# Antibody mutations against maltose O-acetyltransferase

The target is maltose O-acetyltransferase from Flavobacteriaceae: MKIEKAHRGDAEKITDLTICSKNYWNYGDSQIAEWKDELTITSKYIDENQVYKLTINNELIGFYAFRPENNELVKLNFLFIEPKYIGKGHGKILMTDFVKRIEKTGHKKATLDADPNAEKFYESVGFKVVGKLKSSIKDRFLPIMEMEIKPAYNNI

Starting antibody Fv, with VH and VL each numbered sequentially: VH: EVQLVQSGAEVKKPGSSVKVSCKASGYTFESYLISWVRQAPGQGLEWMGEIVPKNGRAYYAQKFQGRVTITADESTSTAYMELSSLRSEDTAVYYCARFVIDYGTFDYWGQGTLVTVSS VL: NFMLTQPHSVSESPGKTVTISCTRSSGSIGSFNVQWYQQRPGSAPTTVIYRDNERPSGVPDRFSGSIDSSSNSASLTISGLKTEDEADYYCQSGDFRLDVIVFGGGTKLTVL

Here is the predicted structure of the unmutated complex.
């Protein structure tokens, strides 16, 4: 089991995983087609953002992606797990890596727009709901969630 | 042209402290971690710890916890390593190195600082 | 805590191929990236392999890295040996979530 920075050649595999993982929640083929551009992880996106992949025996199991919004805040844009591995702790493994990485970048806060099906998972990581975002599905809202990254302590 | 330039060699007595500096140039100082690695004469490389310059948070190898202090000054783009309660076993070349968090590698190293601990 | 074990020395003739092993004592070698550094006398180390098998710009393609899960080891392979390859070589790995970085004990390469 290994977590490492993705490279631009991973774009197709990561996109395929994103689409398969989104389909796990029974959104339907027409809805997934409407989201195609939003669910496509391009080589350019990987070059310009922080993308980390989880592999087991060189098989892509999941990934997360984030971008600094400013000197204090990062946004988690994506977290997806291969459907056959959902609910087996791999999401927690990826989020532990993310939190530690953000701690070492010196940012103070992380934010995300959660799929409602994942709200309780993100609460278990330490996020809390701070707002709502209207989704492309009528009468569906995405929780906006935030987590404070523990403040730096003086070494002296 | 990334450069890490360290302070000069030191001769110290047992029980004293040494503070080695590492001045960075040619890149955005706060965007990379700085690690300290030592090498005793005829011996291998030994990681001592690292610092996040943006917020001053440091991480130490268990062996050095309590004796080493790593700091950074963003205004001068300089990292420091202070090792206290020196013993003869602390005689080594001390390197600073830039750590690329994305890949887990040290891509640029300082020239090294010889610290000699002798009675 | 884990250790990375390397042979103390290896030697080979110019033009030949050498392989330097790096064996992990506990946990999987494949769980974290393995780096390789070259150090000439009186100089700081320089990277020759990172992320198991990638070469920095300027490192010749006769340097290659690999992972062998069955022996829980990494290897640095140098083909077409040149006299300037004579140096000390270190593997390095770690668990950045546990704030652990570990170097191997080093291997002296002699080109005869």
């Amino acid at each position: 089991m290994k977590i490492e920075k993705a490279h631009r050649g991973d774009a197709e595999k990561i996109t395929d995983l994103t689409i398969c993982s989104k389909n796990y929640w029974n959104y339907g083929d027409s809805q997934i087609a409407e989201w195609k551009d939003e669910l496509t992880i391009t080589s350019k996106y990987i070059d310009e953002n922080q993308v980390y992949k989880l592999t087991i025996n060189n098989e892509l199991i999941g990934f997360y992606a984030f971008r600094p919004e400013n000197n204090e805040l990062v946004k988690l844009n994506f977290l997806f797990i291969e459907p056959k591995y959902i609910g087996k702790g791999h999401g927690k493994i990826l989020m532990t890596d993310f939190v530690k990485r953000i701690e070492k970048t010196g940012h103070k806060k992380a934010t995300l727009d959660a799929d409602p099906n994942a709200e309780k998972f993100y609460e278990s990581v330490g996020f809390k709901v701070v707002g709502k975002l209207k989704s492309s599905i009528k009468d569906r809202f995405l929780p906006i969630m935030e987590m404070e990254i523990k403040p730096a302590y003086n070494n002296i | 042209e990334v450069q890490l330039v360290q302070s000069g060699a030191e001769v110290k007595k047992p029980g004293s402290s040494v503070k080695v500096s590492c001045k960075a140039s040619g890149y955005t100082f706060e965007s990379y971690l700085i690690s300290w690695v030592r090498q005793a004469p005829g011996q291998g490389l030994e990681w001592m710890g690292e610092i996040v310059p943006k917020n001053g948070r440091a991480y130490y190898a268990q062996k050095f916890q309590g004796r080493v202090t790593i700091t950074a000054d963003e205004s001068t783009s300089t990292a420091y390593m202070e090792l206290s309660s020196l013993r003869s076993e602390d005689t080594a070349v001390y390197y600073c190195a830039r750590f690329v968090i994305d890949y887990g590698t040290f891509d640029y190293w300082g020239q090294g600082t010889l610290v000699t601990v002798s009675s | 805590n884990f250790m990375l074990t390397q042979p103390h020395s290896v030697s080979e003739s110019p033009g030949k191929t050498v392989t330097i092993s790096c064996t992990r004592s506990s946990g999987s070698i494949g769980s974290f990236n393995v780096q390789w550094y070259q150090q000439r006398p009186g100089s700081a180390p320089t990277t020759v392999i990172y992320r198991d098998n990638e070469r920095p710009s300027g490192v010749p393609d006769r340097f290659s890295g690999s992972i062998d899960s069955s022996s829980n080891s990494a290897s640095l392979t140098i083909s077409g040996l040149k006299t300037e390859d004579e140096a000390d070589y270190y593997c390095q790995s770690g668990d950045f979530r546990l704030d652990v970085i570990v170097f191997g004990g080093g291997t002296k390469l002699t080109v005869l």

All structures and outcomes here come from computed predictions of the interface, not from measurements.

## VH R to H at position 57 and D to M at position 102

What happens when CDR-H2 and CDR-H3 each give up a charge?

Result: The mutant is predicted to bind far more weakly. In the parent sequence, VH R57 forms a salt bridge with target E103, while VH D102 rests against target K5 and hydrogen-bonds to target Y52. The mutant cannot be placed reliably. Losing those polar pairings may explain this, but neither mutation can be singled out.

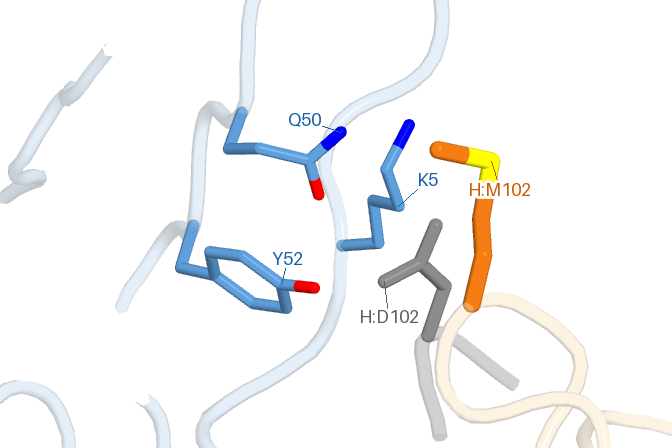
VH D to M at position 102, overlaid on the parent pose, with the old side chain gray, the new one orange and target K5, Q50 and Y52 blue. Here and below, any dashes link polar atoms that lie close in one sampled model; the description keeps to bonds found in a majority of the models.

## VH G to Q at position 56 and Y to F at position 59

How does CDR-H2 respond to gaining a side chain and shedding a hydroxyl?

Result: The modelled interface deteriorates. Originally, the VH G56 backbone hydrogen-bonds to target N155, and VH Y59 hydrogen-bonds to target E103 while leaning on K104. Phenylalanine cannot supply the hydroxyl bond, and glutamine may restrict the loop, but no dependable pose shows which matters.

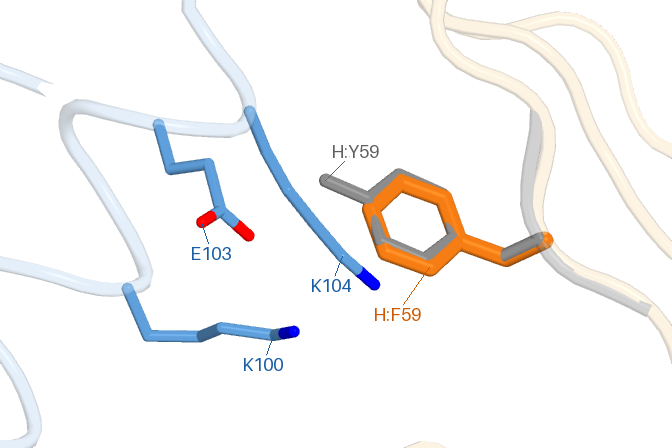
VH Y to F at position 59, overlaid on the parent pose beside target K100, E103 and K104.

## VH D to P at position 102

Does proline suit this part of CDR-H3?

Result: This mutation is predicted to diminish binding sharply. Proline cannot reproduce aspartate's hydrogen bond to target Y52 or its negative charge beside target K5. It may also distort the loop, though the mutant's placement is uncertain.

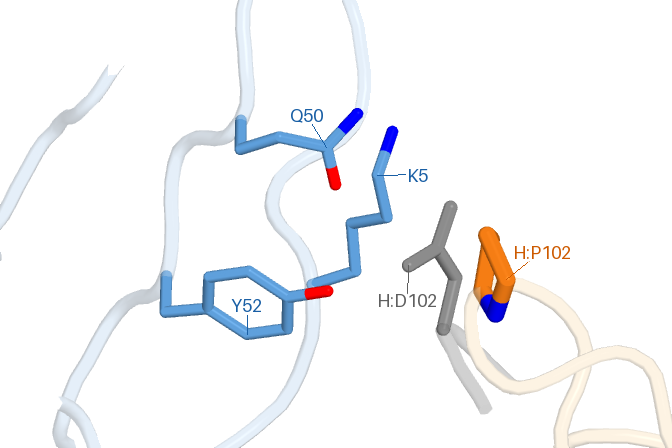
VH D to P at position 102, overlaid on the parent pose beside target K5, Q50 and Y52.

## VL D to S at position 99

What does a small, neutral side chain do here in CDR-L3?

Result: The mutant is expected to be a much weaker binder. VL D99 forms salt bridges with K100 and K104 on a target helix, and with serine no convincing pose emerges. The negative charge probably anchors the loop to these lysines.

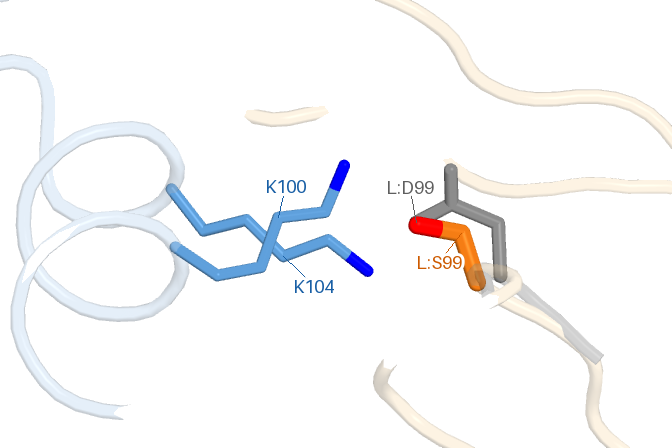
VL D to S at position 99, overlaid on the parent pose beside target K100 and K104.

## VL G to D at position 30 and F to W at position 96

What follows from an acid in CDR-L1 and a larger ring in CDR-L3?

Result: The modelled interface deteriorates severely. In the parent sequence, VL G30 only grazes target K2, whereas VL F96 nestles against target K100, R101 and K104. Tryptophan may be too bulky there, but the mutant has no reliable pose and either mutation could be responsible.

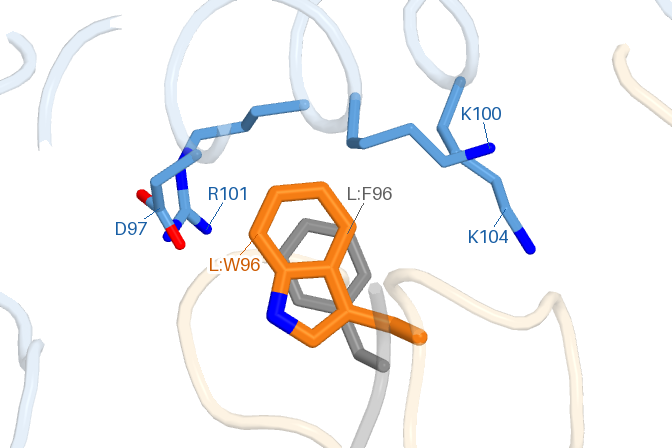
VL F to W at position 96, with target D97, K100, R101 and K104.

## VH G to E at position 104 and VL R to F at position 97

How do an acid in CDR-H3 and an aromatic ring in CDR-L3 fare together?

Result: The pair is predicted to boost binding greatly, and this mutant becomes the parent sequence. VH G104 has no consistent contact, while its replacement just brushes target R101. VL R97 lies against target D97 and K100; VL F97 lies against target T96 and D97. Elsewhere, VH K54 and VL E54 gain hydrogen bonds to target H7.

Both mutations make the antibody less positive, which may suit this lysine- and arginine-bearing helix. Their separate contributions are unknown.

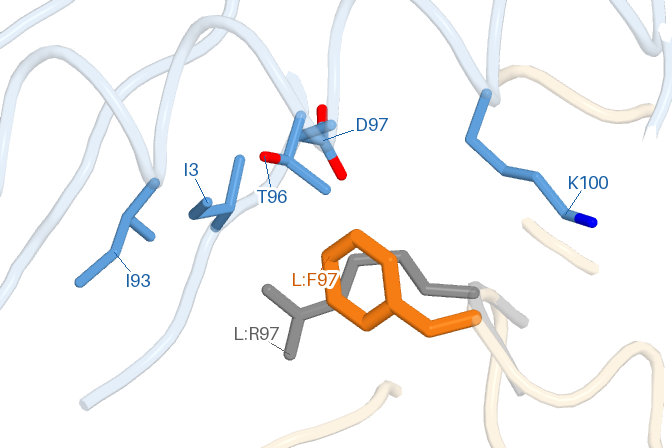
VL R to F at position 97, with target T96, D97 and K100.

## VH N to W at position 55

What is the effect of a bulky aromatic residue in CDR-H2?

Result: Much weaker binding is predicted. VH N55 touches target G106. Tryptophan keeps that contact, reaches target K108 and P151, and hydrogen-bonds to the target E103 backbone. However, VH K54 trades its bond to target H107 for one to the N71 backbone, and VL R51 loses a salt bridge with target E4. Accommodating the ring may cost more than its contacts repay.

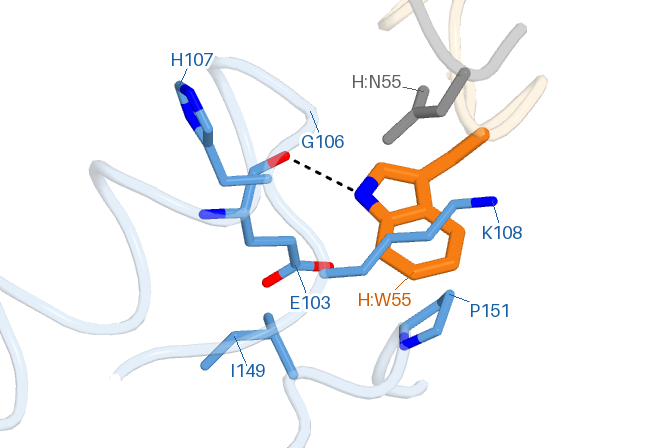
VH N to W at position 55, with target E103, G106, K108 and P151.

## VH D to R at position 102

What does reversing this CDR-H3 charge do?

Result: The mutant is expected to be a weaker binder. In the current parent sequence, VH D102 forms a salt bridge with target K5 and hydrogen-bonds to target Y52. Arginine instead meets target K108 and P151 in a different pose. Taken with the methionine and proline mutants, this suggests that a short acid fits best beside target K5.

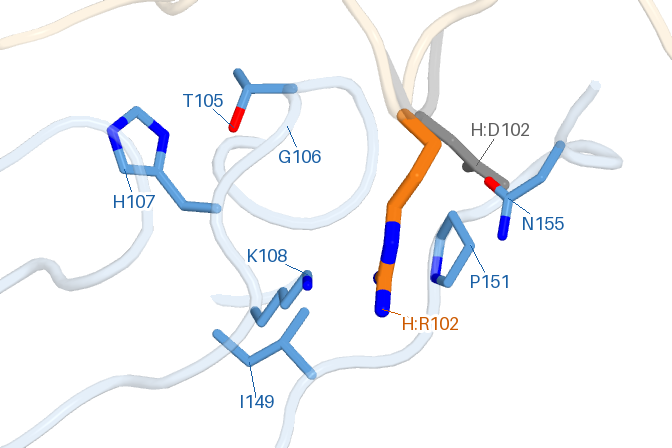
VH D to R at position 102, with the parent overlaid on the new pose near target K108 and P151.

## VL S to D at position 31

Does a negative charge matter here in CDR-L1?

Result: Predicted binding is essentially unchanged, and serine stays. Both residues hydrogen-bond to the backbone of target M1, so the charge seems to add little. The bond between VH K54 and target H107 disappears without evident cost.

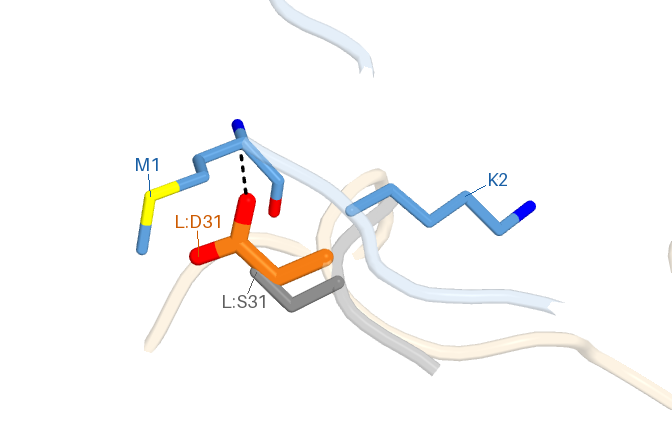
VL S to D at position 31, with target M1 and K2.

## VH L to D at position 33

What happens when a hydrophobic CDR-H1 residue becomes acidic?

Result: The mutant is predicted to bind far more weakly. VH L33 lightly touches target K104, and the mutant yields no trustworthy pose. An acid near lysine looks attractive, but VH E50 and VL D99 already pair with it. Another carboxylate may repel them or be costly to bury.

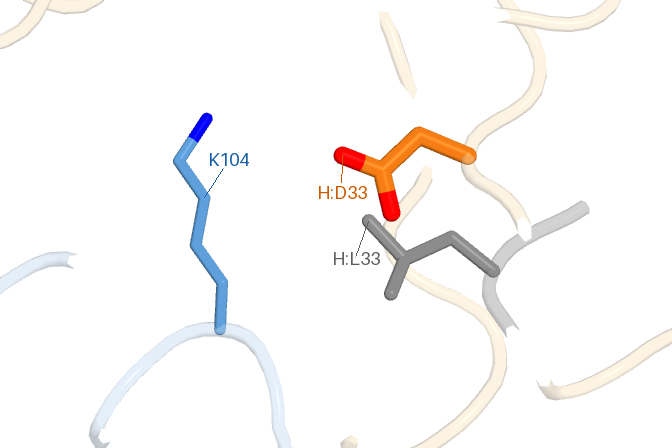
VH L to D at position 33, with target K104.

## VL R to Q at position 51

How does a shorter, neutral side chain fare in CDR-L2?

Result: The modelled interface improves, and the mutation joins the parent sequence. VL R51 forms a salt bridge with target E4 and hydrogen-bonds to target H7 and the K5 backbone. Glutamine keeps the backbone bond and hydrogen-bonds to target E4, leaving H7. These contacts do not explain the gain, although a neutral amide may be easier to bury near target K5.

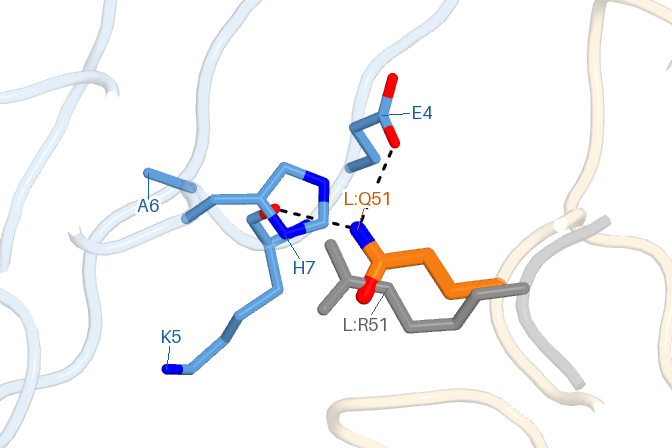
VL R to Q at position 51, with target E4, K5 and H7.

## VH L to I at position 33 and VL N to R at position 33

What comes of shifting a branch in CDR-H1 and adding positive charge to CDR-L1?

Result: Together they are predicted to diminish binding. Isoleucine, like leucine, sits against target K104. VL N33 hydrogen-bonds to target K2, whereas arginine lies along that lysine and bonds to the target I3 backbone. Hydrogen bonds to target M1, E4 and Y52 vanish. Arginine may unsettle its neighbors, but its effect is not isolated.

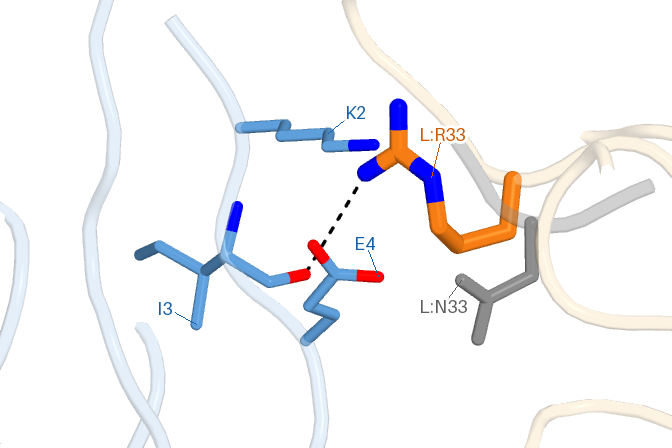
VL N to R at position 33, with target K2, I3 and E4.

## VL F to Y at position 97

What does a hydroxyl on this CDR-L3 ring change?

Result: The mutant is predicted to bind more tightly and becomes the parent sequence. Phenylalanine contacts target T96, D97 and K100. Tyrosine stays against the latter two and adds a hydrogen bond to target D97, a likely source of the gain. Meanwhile, VH K54 regains its bond to target H107, and VH D102 loses its bond to target Y52.

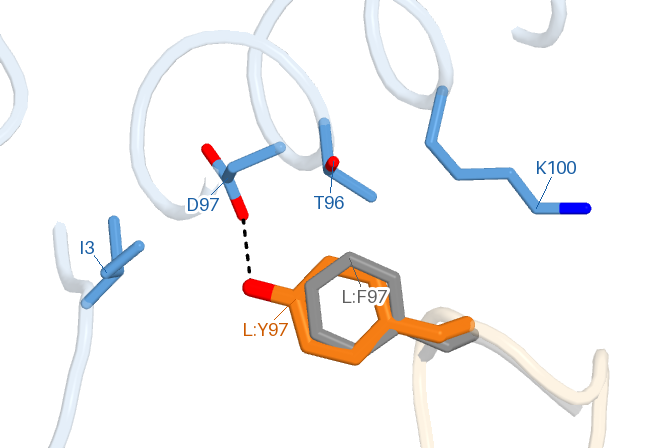
VL F to Y at position 97, with target T96, D97 and K100.

## VH I to L at position 101

Does side-chain branching matter here in CDR-H3?

Result: The modelled interface holds about level, so isoleucine remains. Both isomers rest on target K104. Hydrogen bonds to target R101 and M1 drop out while the one to target Y52 returns. Either hydrophobic shape appears adequate.

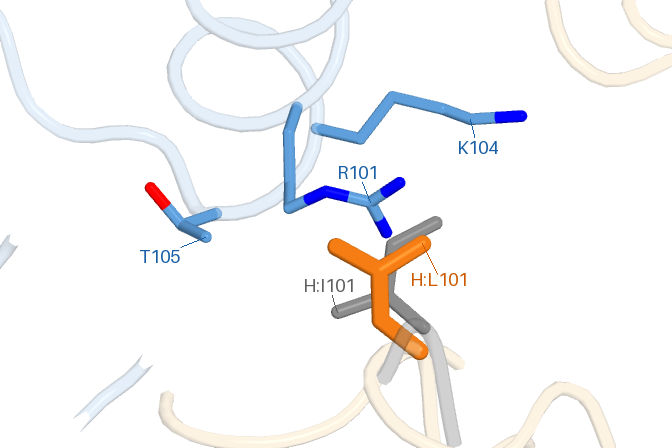
VH I to L at position 101, with target R101, K104 and T105.

## VH L to W at position 33

How does CDR-H1 respond to a large ring?

Result: A weaker binder is expected. Tryptophan preserves leucine's contact with target K104 and adds a hydrogen bond to its backbone. That lysine gains contact with VL F96 but loses its salt bridge with VH E50 and its contact with VH V52. The ring probably crowds the site.

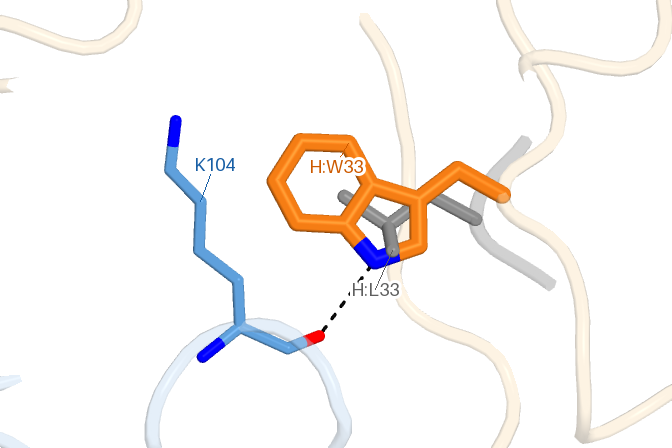
VH L to W at position 33, with target K104.

## The final design and what the target wants

The best design overall is: VH: EVQLVQSGAEVKKPGSSVKVSCKASGYTFESYLISWVRQAPGQGLEWMGEIVPKNGRAYYAQKFQGRVTITADESTSTAYMELSSLRSEDTAVYYCARFVIDYETFDYWGQGTLVTVSS VL: NFMLTQPHSVSESPGKTVTISCTRSSGSIGSFNVQWYQQRPGSAPTTVIYQDNERPSGVPDRFSGSIDSSSNSASLTISGLKTEDEADYYCQSGDFYLDVIVFGGGTKLTVL

It carries VH G to E at position 104, VL R to Q at position 51 and VL R to Y at position 97. Its interface is modelled with confidence, and it is predicted to bind far more tightly than the starting antibody.

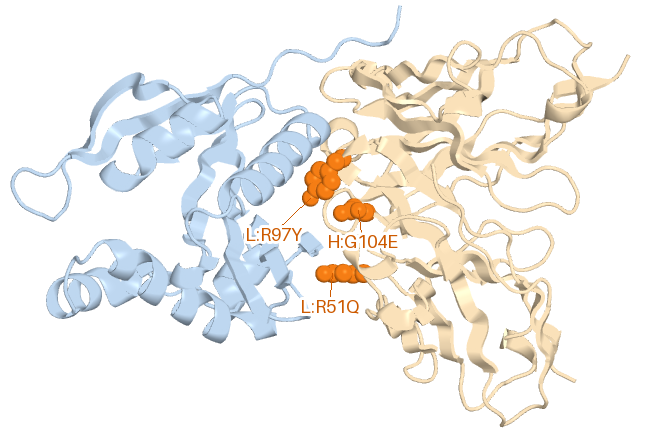
The final complex, with the target pale blue, the antibody pale orange and side chains that differ from the start as orange spheres.

The predictions favor surrounding target K104 with acids at VH E50 and VL D99 and medium-sized hydrophobic residues at VH L33, V52 and I101. Along the same helix, VH R57 and Y59 offer a charge and a hydroxyl to target E103. Aromatic VL F96 and Y97 cover target K100, with the tyrosine also bonding to target D97.

At the target's N-terminal strand, the models favor compact polar side chains: VL N33 and D52 for target K2, neutral VL Q51 for target E4, and acidic VH D102 beside target K5.

They disfavor replacing VL D99 or VH D102, adding an acid at VH position 33, and placing tryptophan at VH position 33 or 55, where new contacts come at the expense of existing salt bridges.